# Shaping a helical minibinder against an FMN reductase-like protein

The target is an NADPH-dependent FMN reductase-like domain-containing protein from Bacillales: MKKINIVGICGSLRESSINKQLLTCVGRALPGDWTFELADLSDIPLYNTDLEENLPIAVKRLAETVGNADAVIISTPEYNSSVPGVLKNAVDWLSRPAAGMPLSNKLVSVIGATPGMLGTVRAQLHLREILFALNVQLLRRPEVLIPQASSKFTADGEI

The starting design is a minibinder of 65 residues: MDEEKKKLLKLIKRAAKMDKQMKKVGKFLLSQVFLLLYKIKYPDADDEEIEEFEEEIDEVWEEIQ

The two are predicted to dock like this:
């Protein structure tokens, strides 16, 4: 029987990221025979067409992780009213034929948490438009927009 | 009721009971996660089937309030 694998992508690199904690909570809620994996974005270089002939190893690893996933959950902070640069950069790489375009037809959902009041709504709107252009199978509802998240998490990552 | 749907609904109930603070914030998170899992198990589910499962999730959540 096929094991179901869910991949989480956090749009924040920092260790204490609220959005990383949110994905960790998702992983704990999954059925025990399903697997959950956080993708690593920390060493992915800025997208550059010149690098496509010798695909960076971090990009290969990300593309394989996403390609093997049954679904992807993206948890995004909101930086400057939009998607974080590190997340957009990862998506730019994953959009390329050289990386295998693993997001095409991939089942994807989007969540987000912020200390502020908007729950990353603008970042999520922008990200949904980006993913639509990449032929992603996007789960449309419900939206997960978690405002005032600093008061909703403990040191152990509980929501 | 489909056995896979019953299993998913049972897991939602368990997850929702584990953290009281999670009830307000966790409903939409858990709903989205379990709709995603439902779509993996039933990739051909149409919009009506998705809406039905979402309503069943809402019923479970209201039951445990």
């Amino acid at each position: 029987m096929k094991k179901i694998n869910i991949v989480g992508i956090c749009g924040s690199l920092r260790e204490s990221s609220i959005n990383k904690q949110l994905l960790t909570c998702v992983g704990r809620a999954l059925p025990g025979d399903w697997t959950f994996e956080l993708a690593d974005l920390s060493d992915i270089p800025l997208y550059n067409t010149d690098l496509e002939e010798n695909l960076p190893i971090a990009v290969k690893r990300l593309a394989e992780t996403v390609g093997n996933a049954d679904a992807v959950i993206i948890s995004t902070p909101e930086y400057n009213s939009s998607v974080p640069g590190v997340l957009k950069n990862a998506v730019d790489w994953l959009s390329r034929p050289a990386a295998g375009m693993p997001l095409s037809n991939k089942l994807v959902s989007v969540i987000g948490a912020t200390p502020g009041m908007l729950g990353t709504v603008r970042a999520q709107l922008h990200l949904r438009e980006i993913l639509f252009a990449l032929n992603v199978q996007l789960l449309r509802r419900p939206e997960v927009l978690i405002p005032q998240a600093s008061s909703k998490f403990t040191a152990d990552g509980e929501i | 009721m489909d056995e896979e749907k019953k299993k998913l609904l049972k897991l939602i109930k368990r997850a929702a009971k584990m953290d009281k603070q999670m009830k307000k914030v966790g409903k939409f998170l858990l709903s989205q996660v379990f709709l995603l899992l439902y779509k993996i198990k039933y990739p051909d589910a149409d919009d009506e089937e998705i809406e039905e499962f979402e309503e069943e999730i809402d019923e479970v959540w209201e039951e445990i309030q």

The site is largely hydrophobic. It includes a target helix bearing L22, V26 and A29, strand residues such as I6, A71, I73, L107 and S109, and loops that supply P31, W34 and the stretch from L139 to I146. The binder lays its helix 2 across this surface, with helix 1 touching target P31 and helix 3 reaching the target arginines R140 and R141.

All structures and binding outcomes described here come from computation, and none has been measured. Each trial alters the current lead and is compared with it, beginning with the starting design.

## The middle and end of helix 2

Trial 1 combines Q32N+L37A+I40V, and predicted affinity rises. Each change shortens a side chain on helix 2. Binder N32 keeps the hydrogen bonds that glutamine made to target S109 and the backbone of P142, but loses the one to the V110 backbone. Binder L37 reached target I6, L30, P31 and W34, whereas alanine meets only W34. Binder V40 stays against target I4, W34 and D70 and gives up A71.

Elsewhere, binder V33 gains target L30, F34 gains A29 and L36 gains S109, while binder L29 loses V26 and I111, and L36 loses L139. Smaller side chains may let the helix settle differently, although no single change can take the credit. All three are carried forward in the new lead.

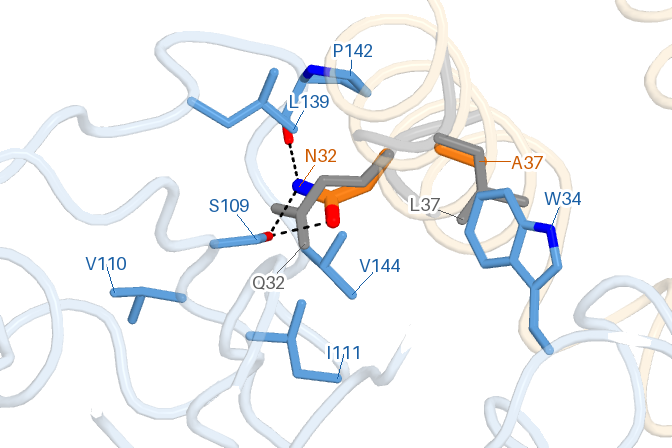
Binder changes Q32N and L37A near target W34, S109 and P142, with old side chains in gray, new ones in orange and target residues in blue. In every panel, a dashed line is a polar contact in that particular model; the discussion ignores those that don't recur across predictions.

In trial 2, V33F sends predicted affinity sharply down, and the complex can no longer be modelled with confidence. The binder's valine lies against target V26 and L30. Phenylalanine is also hydrophobic, so the likely difficulty is fitting a rigid ring into a space that suits a small branched side chain.

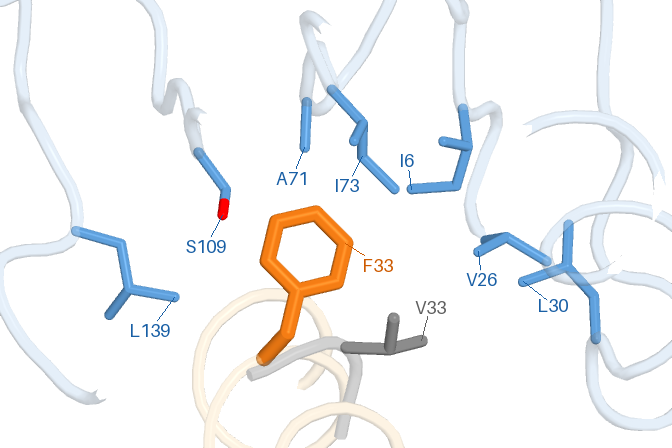
Binder change V33F, shown with target V26, L30 and I73.

Trial 3 makes K41D, near the end of helix 2, and scores below the lead. The binder's lysine rests against target I4 and W34, while aspartate only brushes M1, K2 and I4. Binder helix 1 picks up contacts with target M1 and W34, but binder V33, F34 and V40 lose L30, A29 and W34, respectively. Lysine's long hydrocarbon stem probably covers this nonpolar patch in a way that a short acid cannot.

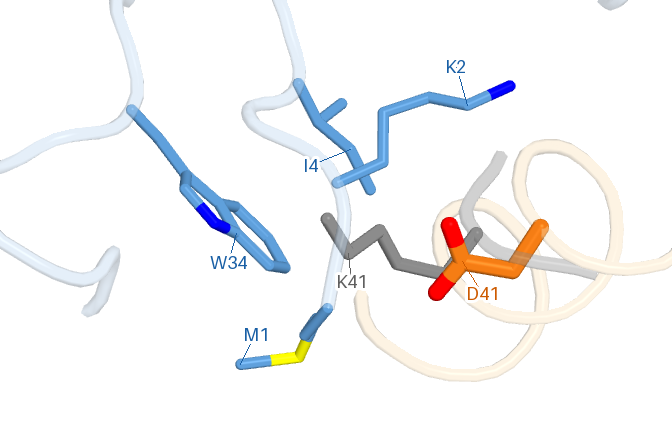
Binder change K41D beside target M1, K2, I4 and W34.

For F34S+L36T+K39R, trial 4, the predicted effect is strongly negative, and no reliable arrangement of the two chains emerges. In the lead, binder F34 touches target A29, L36 sits among target A71, I73, L107 and S109, and K39 lies along target L107. Replacing two hydrophobic residues with smaller hydroxyl-bearing ones plausibly removes too much nonpolar surface, but the trial cannot divide the loss among its three changes.

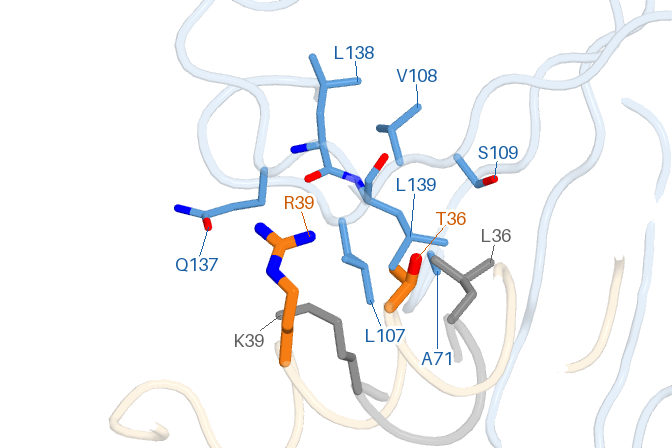
Binder changes L36T and K39R, with the variant laid onto the earlier design's pose near target A71, L107 and L139.

## Helix 1 and the central contacts

Trial 5 introduces R14M on helix 1, and predicted affinity falls steeply. The binder's arginine only grazes target R28, A29 and L30. With methionine, the binder adopts a different position, in which its M14 and M22 meet target K152. Binder L11 loses target P31, V33 loses L30 and F34 loses A29. The arginine's faint contacts do not explain such a shift, though a charged residue here may help favor the original orientation.

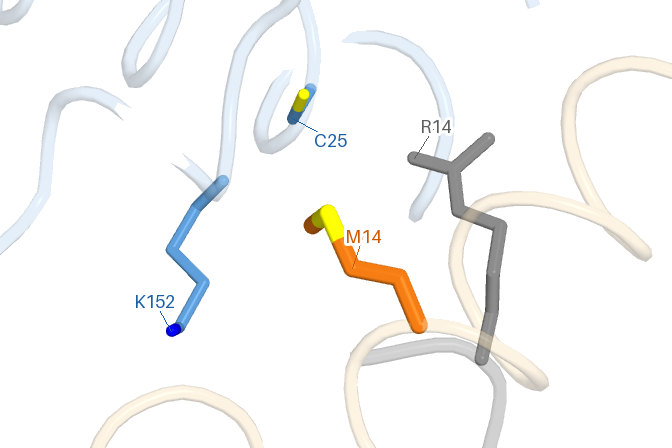
Binder change R14M near target C25 and K152, with the old binder laid onto the new pose.

V33H, in trial 6, scores far below the lead and yields no dependable model of the complex. Histidine puts a polar ring where the binder's valine met target V26 and L30. Since phenylalanine fares similarly, the simplest inference is that this position lacks room for a ring, whether polar or not.

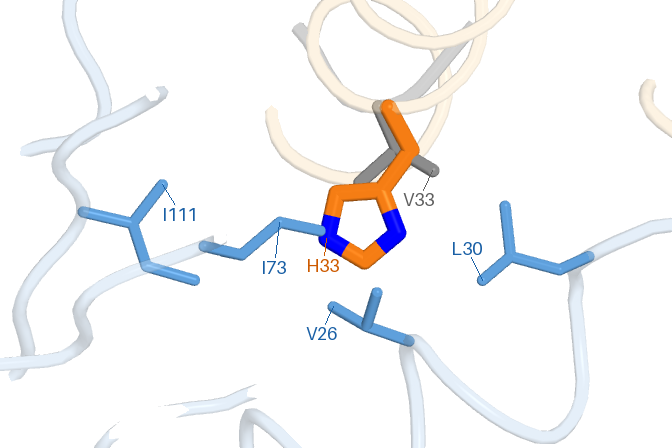
Binder change V33H, with the variant laid onto the earlier design's pose among target V26, L30, I73 and I111.

With N32D in trial 7, predicted affinity decreases greatly and the binder's placement becomes uncertain. Binder N32 hydrogen-bonds to target S109 and the P142 backbone while lying against P142 and V144. Aspartate has almost the same shape, but it carries a charge and lacks the amide NH2 that can donate a hydrogen bond to a backbone carbonyl. Both glutamine and asparagine make these bonds, which suggests that this sheltered spot needs a neutral donor.

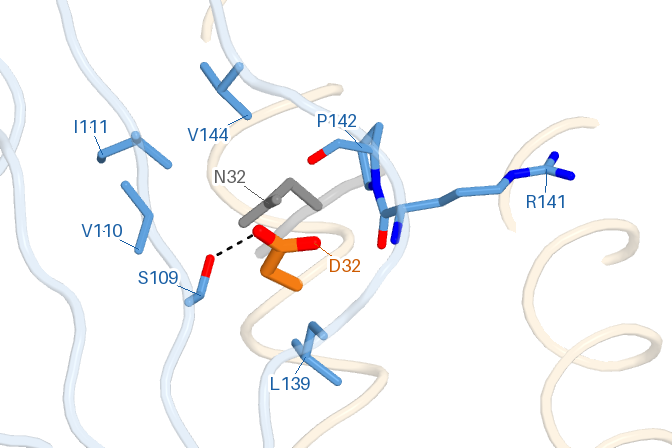
Binder change N32D, shown with target S109, V110, P142 and V144.

Trial 8 tests L11F on helix 1, and the predicted effect is negative. Leucine and phenylalanine both contact target P31, so the larger side chain finds no new partner. The contacts offer no clear reason for the decline.

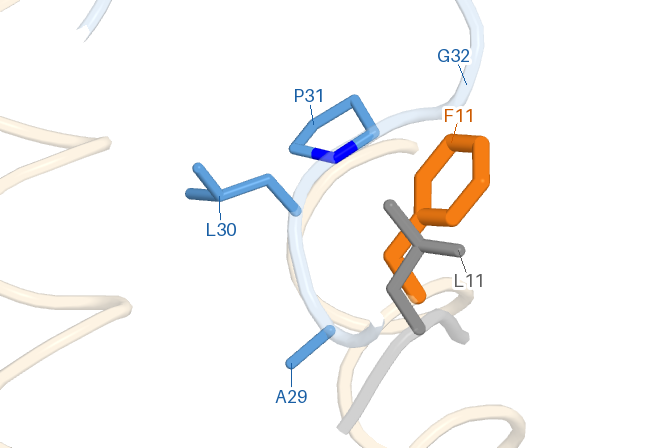
Binder change L11F next to target A29, L30, P31 and G32.

Trial 9 brings together L8E+Q21L+A37K and scores far below the lead, without a trustworthy bound structure. In the lead, binder L8 on helix 1 lightly touches target P31, and Q21, in the loop before helix 2, skims target K152 and T154. Binder A37 sits against target W34. A long, charged lysine at a position previously filled by leucine or alanine is a plausible cause, but the other two changes may contribute.

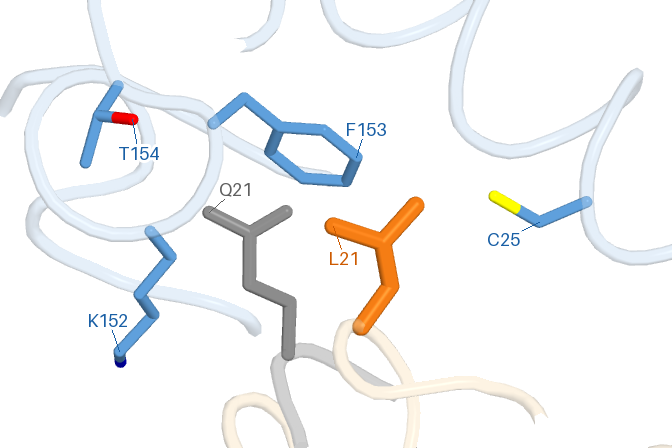
Binder change Q21L, with the variant laid onto the earlier design's pose near target K152, F153 and T154.

In trial 10, L36W causes a large fall in predicted affinity, and the modelling finds no convincing placement for the binder. Its leucine nestles against the target's strands at A71, I73, L107 and S109. Strands make a fairly unyielding floor, and tryptophan is probably too bulky to fit there without lifting the helix.

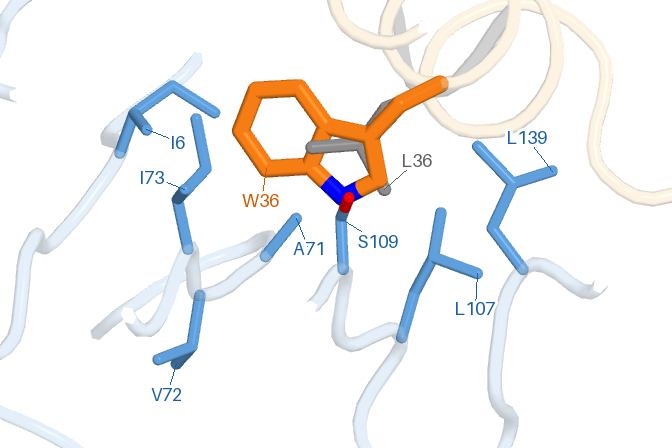
Binder change L36W among target A71, I73, L107 and S109.

Trial 11 makes L36S. Predicted affinity again decreases sharply, leaving the bound arrangement unresolved. Serine would leave much of the hollow by target A71, I73 and L107 empty and put a hydroxyl in mostly nonpolar surroundings. Taken with tryptophan, and with the threonine in trial 4, this suggests that binder position 36 needs both leucine's size and its hydrophobicity.

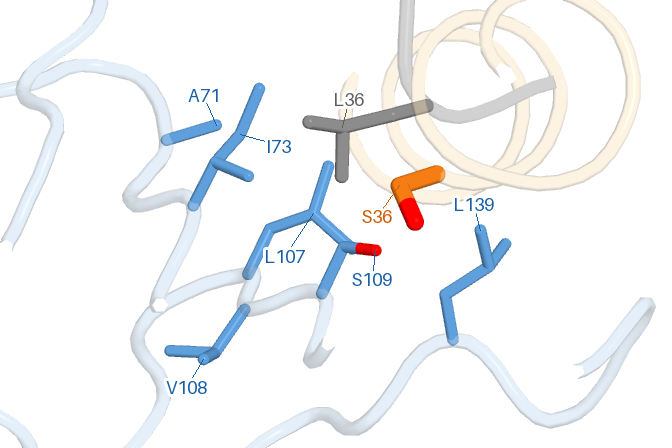
Binder change L36S, with the variant laid onto the earlier design's pose near target A71, I73, L107 and S109.

## The start and flanks of helix 2

Trial 12 places V25D near the start of helix 2, and predicted affinity increases. The binder's valine contacted target I146, while aspartate makes only glancing contact with target K152. Binder K39 also gains target L139. Attraction between the acid and the lysine may help, and aspartate often stabilizes the first turn of a helix, but so light a contact leaves the cause uncertain. V25D joins the lead.

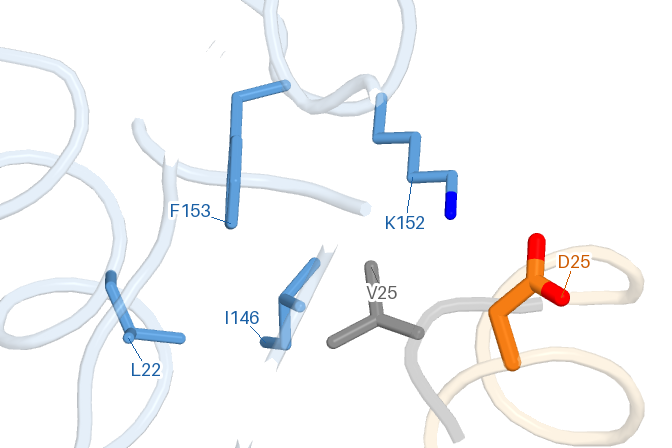
Binder change V25D, shown with target L22, I146, K152 and F153.

L30Y follows in trial 13 and scores above the current lead. The binder's leucine scarcely reaches target A29, whereas tyrosine rests against both A29 and I159. Target L139 also exchanges its contact with binder K39 for one with N32. The ring seems to cover nonpolar surface that leucine left unused, and a hydroxyl is easily accommodated at the edge of an interface. This change is also carried forward.

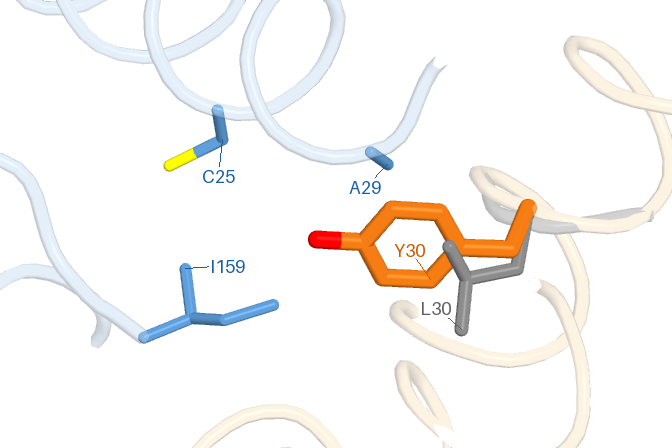
Binder change L30Y beside target C25, A29 and I159.

Trial 14 combines F34W+L35V+D47E, with a strongly negative predicted effect. The binder's new tryptophan keeps phenylalanine's contact with target A29 and adds a hydrogen bond to its backbone. On helix 3, binder E47 forms a salt bridge with target R141, where aspartate had no consistent partner in the lead. However, binder V35 only brushes target L139 and R141, whereas leucine sat firmly against L139. Binder Q21, M22 and F28 also lose target K152, I146 and P142, respectively. The new polar bonds apparently fail to offset looser packing, though this trial alone cannot say which change is responsible.

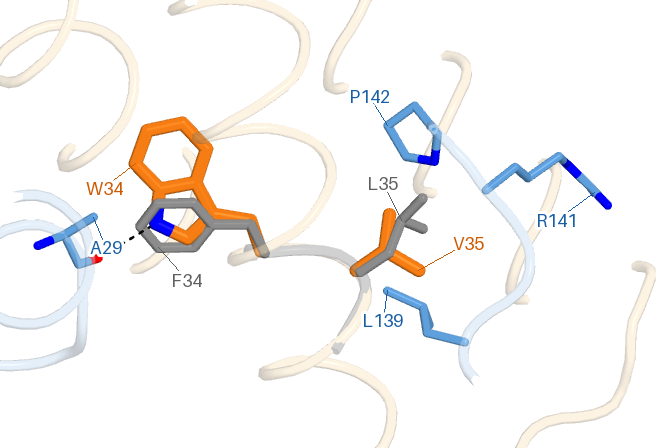
Binder changes L35V and F34W near target A29, L139, R141 and P142.

Predicted affinity falls with F34Y in trial 15. Like tryptophan, tyrosine stays against target A29 and hydrogen-bonds to its backbone. Binder K39 gains target L139, but binder V33 loses L30 and L36 loses L139. Reaching the new bond may draw the helix away from its central hydrophobic contacts, so an added hydrogen bond need not be a net gain.

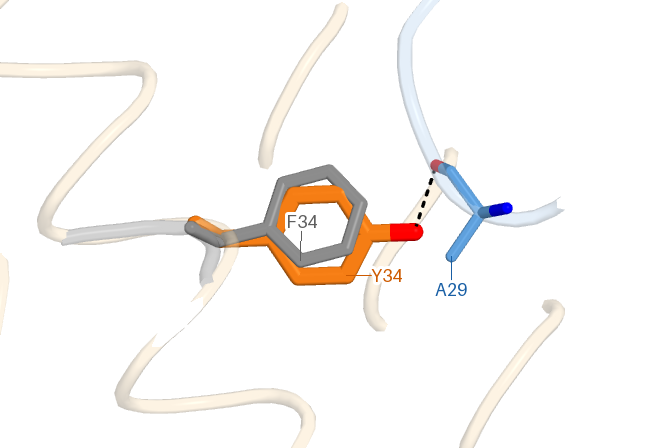
Binder change F34Y with target A29.

Trial 16 makes L35V alone, and predicted affinity is essentially unchanged. Valine keeps leucine's contact with target L139, which gains binder K39 and loses binder L36 as a neighbor. This flanking position appears to accept either aliphatic side chain. The lead retains leucine.

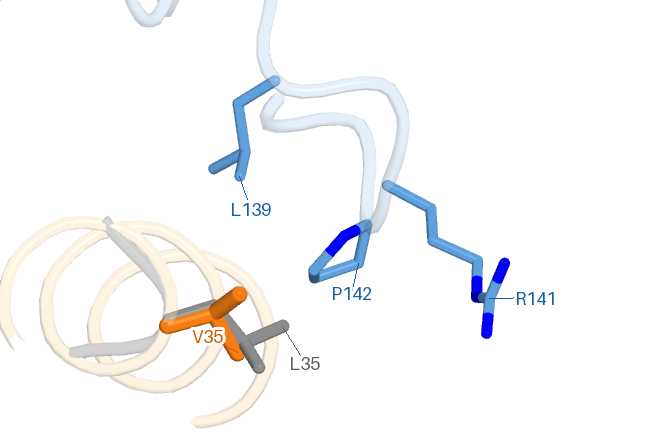
Binder change L35V beside target L139, R141 and P142.

In trial 17, F28T+L35V+D47E scores about level with the lead and is not adopted. Binder T28 keeps phenylalanine's contact with target P142 and adds V144. Binder V35 only grazes target L139, which again trades binder L36 for K39, and binder E47 forms a salt bridge with target R140. Small gains and losses may cancel here. Because L35V and D47E are tolerated in this combination, F34W becomes the likeliest source of the loss in trial 14, although it is never tested alone.

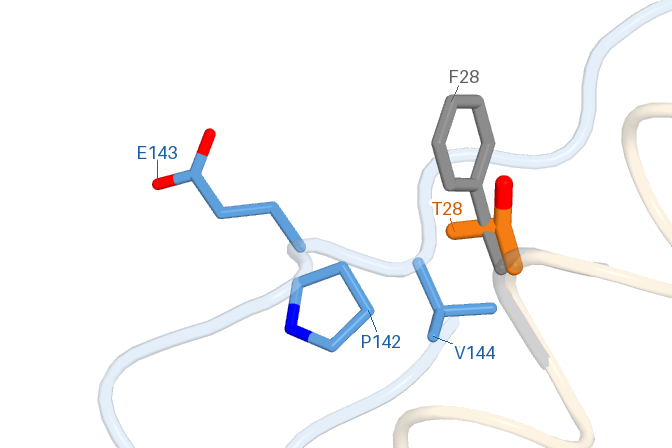
Binder change F28T, shown with target P142, E143 and V144.

## The resulting complex

The best design overall is the lead from trial 13, carrying V25D+L30Y+Q32N+L37A+I40V: MDEEKKKLLKLIKRAAKMDKQMKKDGKFLYSNVFLLAYKVKYPDADDEEIEEFEEEIDEVWEEIQ

Its predicted affinity is far above that of the starting design, and its interface is modelled with confidence. In this model, binder D25 forms a salt bridge with target K152 and also touches I146, supporting the electrostatic reading of trial 12.

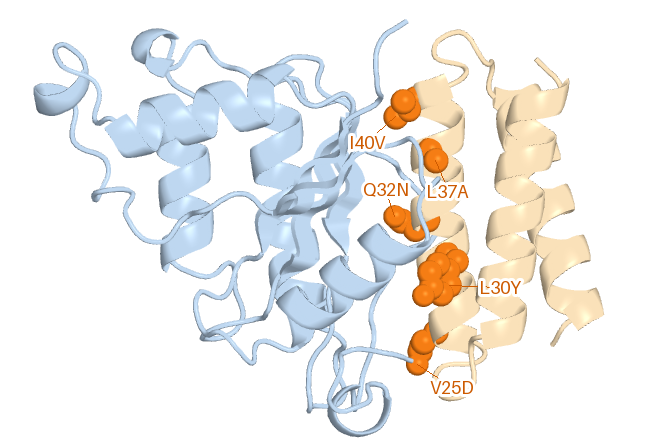
The whole final complex, with the target in pale blue, the binder in pale orange and side chains that differ from the start as orange spheres.

## What this target wants from a binder

The predictions favor a helix whose central side chains fit the hydrophobic surface closely. Binder positions 32, 33 and 36 carry this part of the interface. Position 32 calls for a neutral amide that can hydrogen-bond to target S109 and the P142 backbone. Position 33 suits a compact aliphatic residue against target V26 and L30, and position 36 suits leucine over target A71, I73 and L107. Near target W34, binder A37 and V40 are favored as a set with N32, and the long stem of K41 is worth keeping.

Toward the edges, the predictions favor an acid at binder position 25 near target K152, tyrosine at 30 against target A29 and I159, and phenylalanine at 34. On helix 1, they favor retaining L11 and R14. Binder position 35 accepts leucine or valine, and positions 28 and 47 appear permissive, though they are changed only in combinations.

The predictions argue against an acid at binder position 32 or 41, a ring at 33, and a much larger or a small polar side chain at 36. They also discourage adding a hydrogen bond or salt bridge at the rim when it comes with a loss of hydrophobic packing along helix 2.